Interviewer: What surface does this binder cover?

Designer: A patch of helix, strands and loops on the NLP/P60 protein from the Chlorobium/Pelodictyon group, where hydrophobic side chains lie among polar and charged ones.

Interviewer: The target sequence is: MESKYSLKNRKSHISCRPEGGGSARICPLPLKIKPQSLDQLFSSINESLGTRYRFGGATPNGFDCSGFVLYLYQKNFRMILPRTASDLAAVGNMVPKKSLRPGDLVFFSNASRSIDHVGIFVGQESFAHAASSGVKLSRLNERYYDSHFAFATRLITTE

The starting 88-residue minibinder is: QEKKDREEFLVFLRLAAGSVIKQYPGLKKPKPFKRFKEGLPQKAEGVEEKMKKEKFDPSDVKMAKKFYKELEKVGREFAKEILKEAKQ

Predicted structure:
Amino acid sequence: MESKYSLKNRKSHISCRPEGGGSARICPLPLKIKPQSLDQLFSSINESLGTRYRFGGATPNGFDCSGFVLYLYQKNFRMILPRTASDLAAVGNMVPKKSLRPGDLVFFSNASRSIDHVGIFVGQESFAHAASSGVKLSRLNERYYDSHFAFATRLITTE
Amino acid sequence: QEKKDREEFLVFLRLAAGSVIKQYPGLKKPKPFKRFKEGLPQKAEGVEEKMKKEKFDPSDVKMAKKFYKELEKVGREFAKEILKEAKQ
Repeated sequence: MESKYSLKNRKSHISCRPEGGGSARICPLPLKIKPQSLDQLFSSINESLGTRYRFGGATPNGFDCSGFVLYLYQKNFRMILPRTASDLAAVGNMVPKKSLRPGDLVFFSNASRSIDHVGIFVGQESFAHAASSGVKLSRLNERYYDSHFAFATRLITTE
Repeated sequence: QEKKDREEFLVFLRLAAGSVIKQYPGLKKPKPFKRFKEGLPQKAEGVEEKMKKEKFDPSDVKMAKKFYKELEKVGREFAKEILKEAKQ
């Protein structure tokens, strides 16, 4: 049985909104962004540090793991992403762990190998995510995250 | 280990730099932007040494917020310097 996350089942396009408002449109992935937009993403991550975890949350009043990603990607890149980590994991191209770039999404699985967590890679070994303790930076080489790492995806690129 | 620590520091510094660029729109012009991004690591060396001395851990949210504010202050001072010199 083919995986939901196989190359055949991946989405190569996503809804996005133009600057200044207007109707959503279909944009190919990875979305080309300005370097300043990546800097804005990092500023938004820093502003979010310590925000409490809330199941179903996607605002600064509380985030769950995918809600944190959705909020930041919508705010900084105007991308409209699927709500759950499982559905989000099927969007965009997979990238090797060795080739991670800041902004890439990193996905983790539970014991049954279902995708149940997502974060945003920020460079080196670090990623930002809404953990049960709140929004924080963690390292991919920590025992838990290393053993539960599933794959990474790339939704944005800078020229 | 020192190379890895330096690279991790630069990642964290990038988080602070974004906030400064937002505060000082003149930094978005090509020359100021390049100078700010390329010069900021050297300007932040004092904070980097303090982070090493205190055994900085980015997963410690309280410590991360403390050093983020210190790096922002360095960044704002550098931004003011760059923009003042651009007027001369």

How do they meet?

Designer: All structures and binding outcomes here are computed, not measured. The binder's first helix lies against target Phe42, Ile45, Val122 and Gln124 and pairs with Arg139. Its second helix reaches target Asp39, a loop rests on Leu137, and the third helix meets Asn46 and Leu49. Each design is compared with the reference, the best so far.

Interviewer: What does I21R do?

Designer: It ranks lower. Binder Ile21, in the first helix, only grazes target Asp39. With arginine there is no reliable pose, so contacts cannot explain the loss.

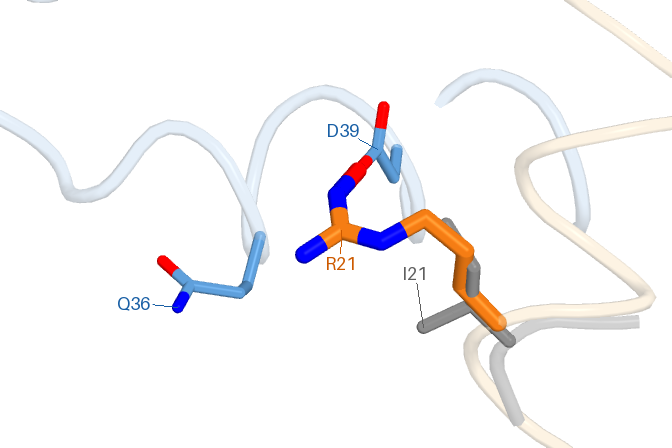
I21R beside target Gln36 and Asp39, with the old side chain gray, the new one orange and target residues blue. Only one of the repeated predictions is pictured each time, with dashes for its possible hydrogen bonds; the text follows the consensus of the predictions, so the two can differ.

Interviewer: And R14W?

Designer: Predicted affinity falls. At this first-helix position, arginine and tryptophan both lie against target Phe42. The rigid ring may fit less comfortably than a flexible chain.

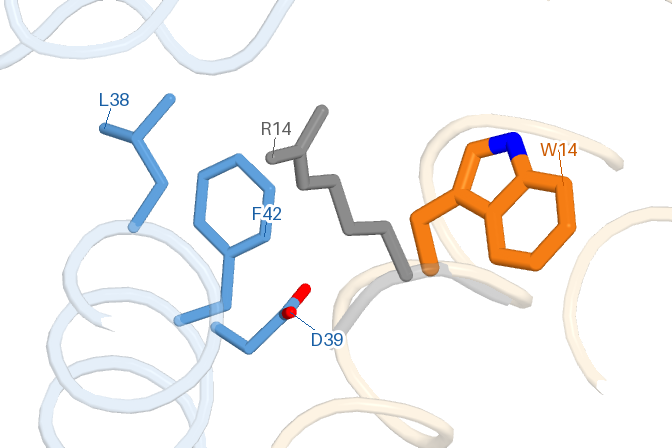
R14W with target Leu38, Asp39 and Phe42.

Interviewer: What about F33Y, in the second helix?

Designer: It is far more likely to bind, by the model, and becomes the reference. Phenylalanine only brushes target Gln36 and Asp39, whereas tyrosine settles against both and hydrogen bonds to Asp39. The added hydroxyl probably anchors the ring to that carboxylate.

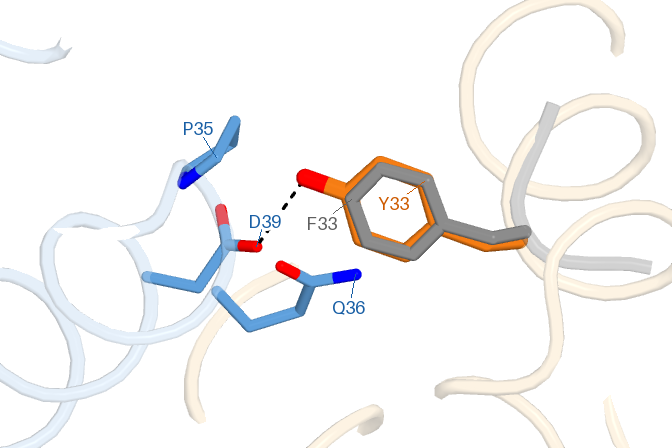
F33Y with target Pro35, Gln36 and Asp39.

Interviewer: How does S59D fare?

Designer: It ranks far lower. Ser59, in a binder loop, skims target Lys136 and Leu137. The aspartate design cannot be placed with confidence, so the cause is unclear.

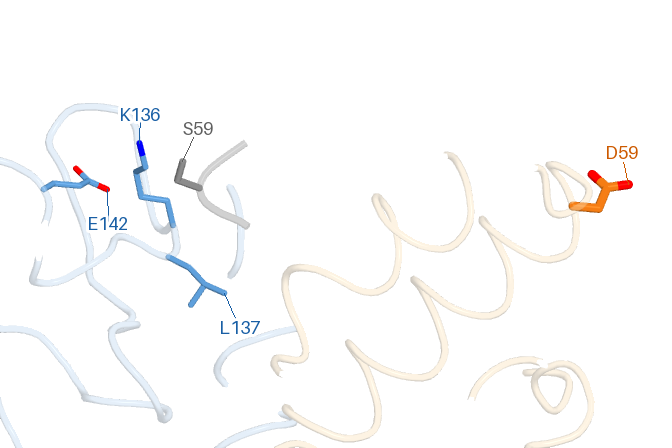
S59D laid onto the earlier design's pose, with target Lys136, Leu137 and Glu142.

Interviewer: What happens with R14L?

Designer: Predicted affinity falls sharply. Leucine still meets target Phe42, but contacts shift elsewhere. The first helix gains some with target Arg139 and Gln124, while binder Val11 leaves target Val122 and Gly123, and binder Pro58 leaves target Leu137. A shorter, branched side chain may seat the helix differently.

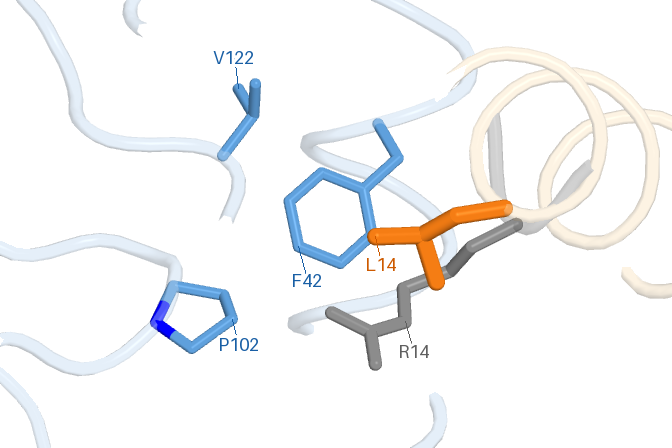
R14L with target Phe42, Pro102 and Val122.

Interviewer: And P58W, in the loop?

Designer: This design is much less likely to bind, by the model. Tryptophan keeps proline's contacts with target Leu137 and Arg139 and adds Ser126, but binder Val11 loses target Gly123 and binder Val61 loses target Lys136. Its bulk may push neighbours away.

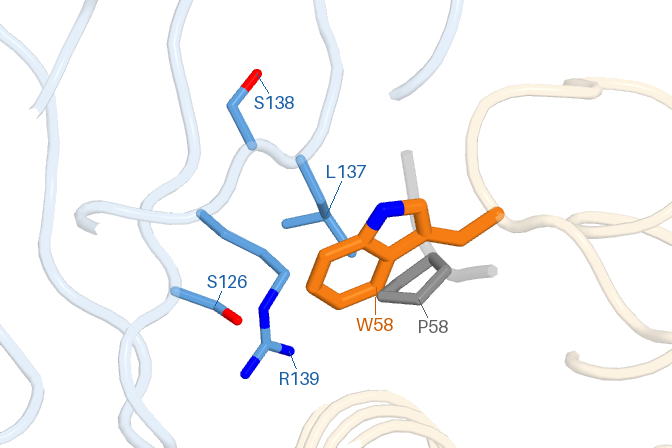
P58W with target Ser126, Leu137 and Arg139.

Interviewer: What does E8Q do?

Designer: It ranks lower. Binder Glu8, in the first helix, forms a salt bridge with target Arg139, which neutral glutamine hardly reaches. Binder Glu7 takes up the bridge, apparently without compensating, and binder Pro58 loses target Leu137 and Arg139.

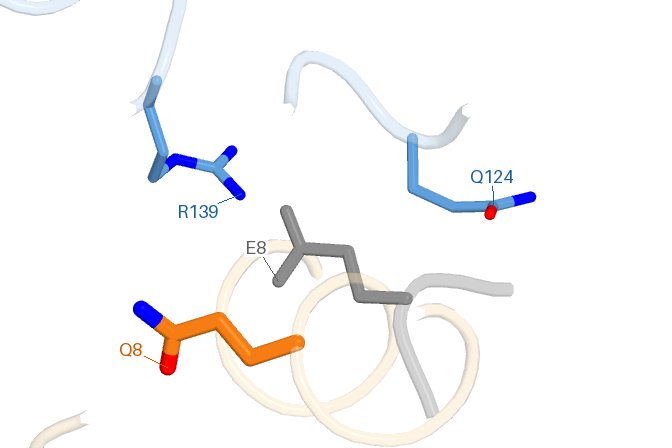
E8Q with target Gln124 and Arg139.

Interviewer: How about L15T+K65L?

Designer: Predicted affinity falls steeply. In the first helix, binder Leu15 rests on target Phe42 and Ile45; threonine keeps Phe42 but trades Ile45 for hydrogen bonds to Asn46. Binder position 65, in the third helix, touches target Leu49 either way. Neither substitution can be blamed alone.

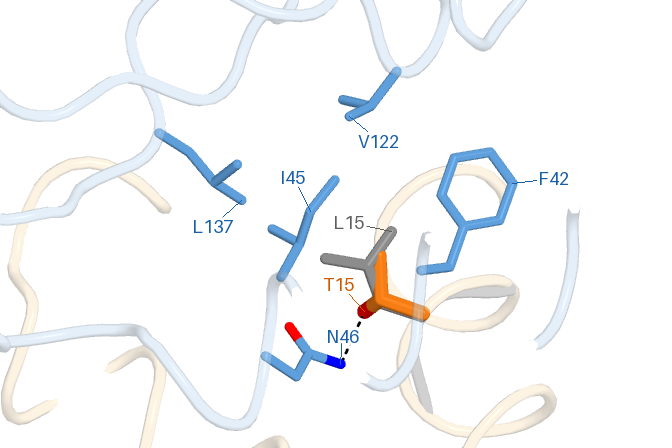
L15T with target Phe42, Ile45 and Asn46.

Interviewer: And L15S by itself?

Designer: It ranks lower. Serine likewise keeps target Phe42, loses Ile45 and hydrogen bonds to Asn46. This suggests that a new polar contact does not repay the lost hydrophobic packing.

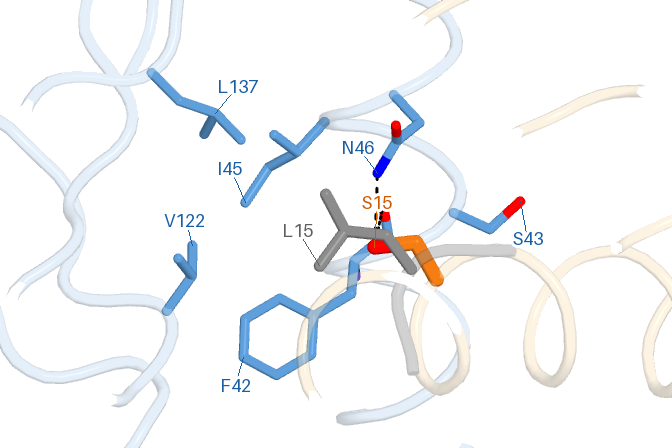
L15S with target Phe42, Ile45 and Asn46.

Interviewer: What about F12L+K22E?

Designer: Predicted affinity rises, and both first-helix substitutions join F33Y in the reference. Binder position 12 only grazes target Leu137, before and after. Binder Lys22 pairs with target Glu47 but sits near the like charge of target Lys75; glutamate instead lies against target Gln40. Relief of repulsion may help, though neither substitution is isolated. Among other shifts, target Arg139 switches its salt bridge from binder Glu8 to Glu7.

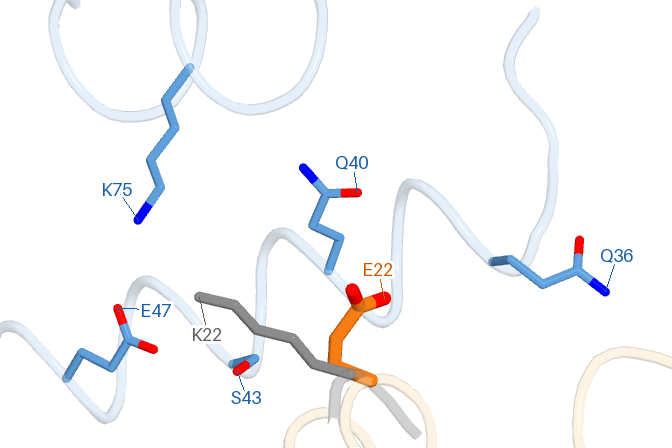
K22E with target Gln40, Glu47 and Lys75.

Interviewer: How does V61W fare?

Designer: By the model, it is less likely to bind. In the third helix, valine touches target Leu49 and Gly50, while tryptophan keeps only Gly50. Binder Lys65 also loses its hydrogen bond to the Leu49 backbone. The ring seems too large for this target loop.

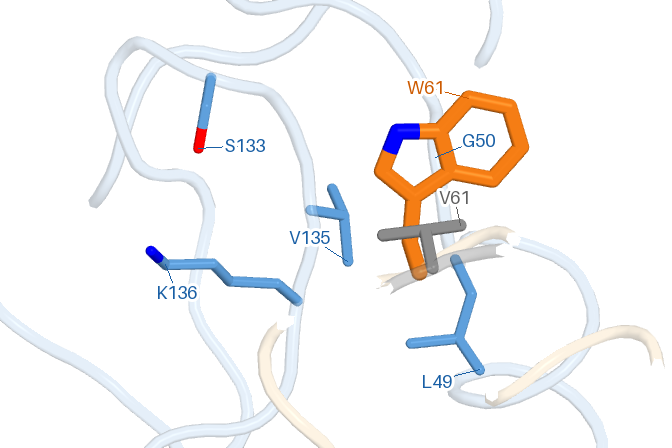
V61W with target Leu49, Gly50 and Lys136.

Interviewer: And R14Q+S19L?

Designer: The pair ranks lower. Glutamine keeps target Phe42 and the hydrogen bond to the Val122 backbone, but loses arginine's bond to Gln124. Binder position 19, also in the first helix, stays at the fringe near target Ser43. Contacts with target Leu137 and Leu49 are lost elsewhere, and either substitution could be responsible.

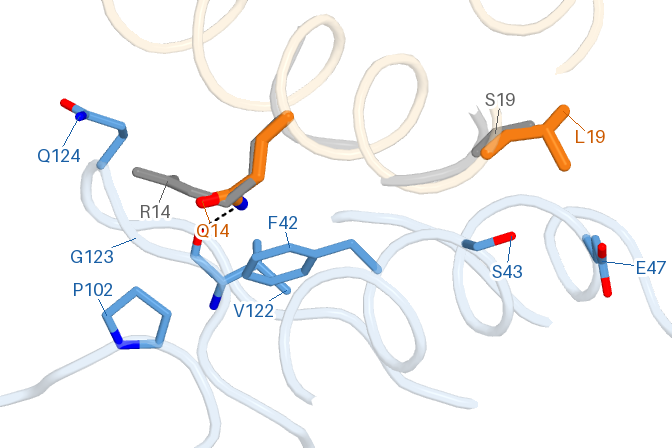
R14Q+S19L with target Phe42, Ser43, Val122 and Gln124.

Interviewer: What does L10A+V11E do?

Designer: It ranks far lower. In the reference's first helix, Leu10 touches target Gln124, and Val11 covers target Val122, Gln124 and Ser126. The new design has no dependable pose. Lost packing or a buried charge could be the cause, but the two cannot be separated.

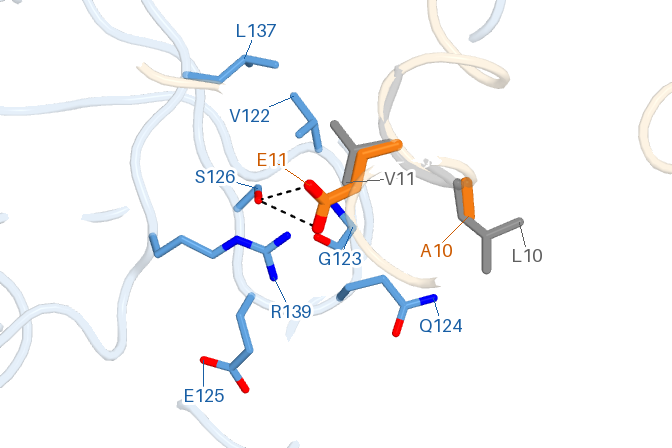
L10A+V11E with target Val122, Gln124 and Ser126.

Interviewer: What happens with P58I?

Designer: It ranks higher and is carried forward. Like proline, isoleucine rests on target Leu137. Binder Glu8 regains its salt bridge with target Arg139, while binder Val11 loses target Val122. A moderately sized hydrophobic residue may suit this loop where tryptophan crowds it.

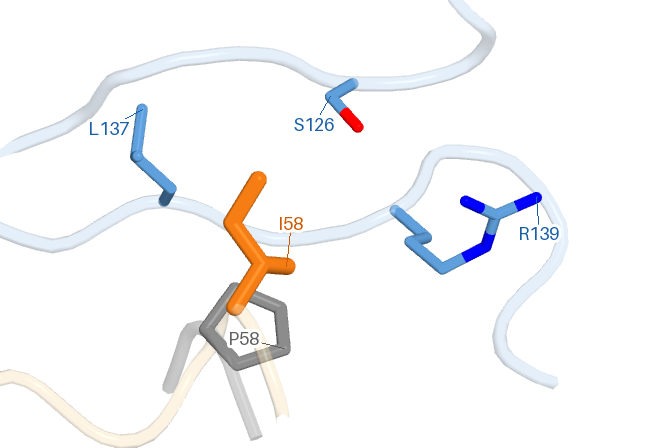
P58I with target Ser126, Leu137 and Arg139.

Interviewer: And R14M?

Designer: Predicted affinity is about unchanged, so the reference keeps arginine. Methionine retains target Phe42 without the hydrogen bond to Val122, and binder Leu15 loses target Asn46. Given the other substitutions here, a long, flexible chain able to pack seems to matter more than charge.

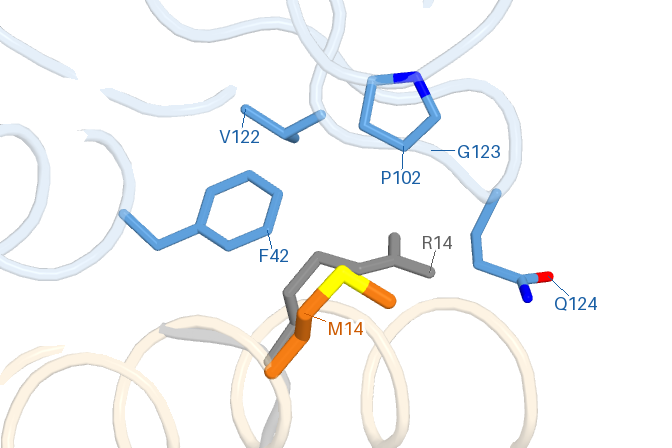
R14M with target Phe42, Val122 and Gln124.

Interviewer: Which design is best overall?

Designer: The one carrying F12L+K22E+F33Y+P58I, which ranks far higher than the start and has a confidently predicted interface. Its sequence is: QEKKDREEFLVLLRLAAGSVIEQYPGLKKPKPYKRFKEGLPQKAEGVEEKMKKEKFDISDVKMAKKFYKELEKVGREFAKEILKEAKQ

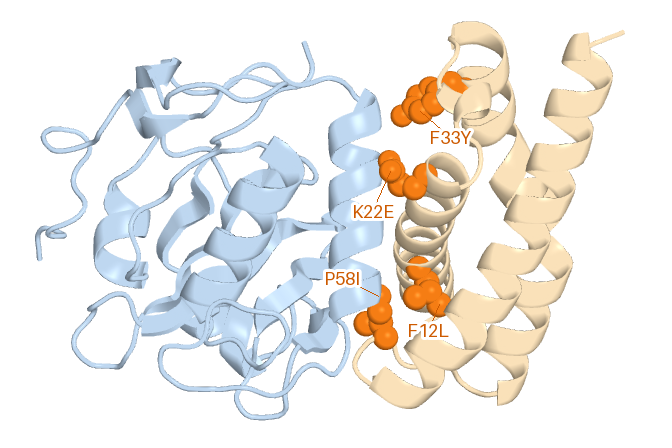
The final complex, with the target pale blue, the binder pale orange and side chains that differ from the start as orange spheres.

Interviewer: So what does this target want from a binder?

Designer: The predictions favor tyrosine at binder position 33, hydrogen bonding to target Asp39. Over target Phe42 and Ile45 they favor leucine at 15, with arginine or methionine at 14 alongside. They prefer glutamate at 8 near target Arg139, isoleucine at 58 against target Leu137, and a compact valine at 61. Binder Leu10, Val11, Leu12 and Glu22 have support only from paired substitutions.

They disfavor tryptophan at binder positions 14, 58 and 61, leucine at 14, a small polar residue at 15, arginine at 21 and aspartate at 59. New hydrogen bonds appear most useful when they add to good packing rather than replace it.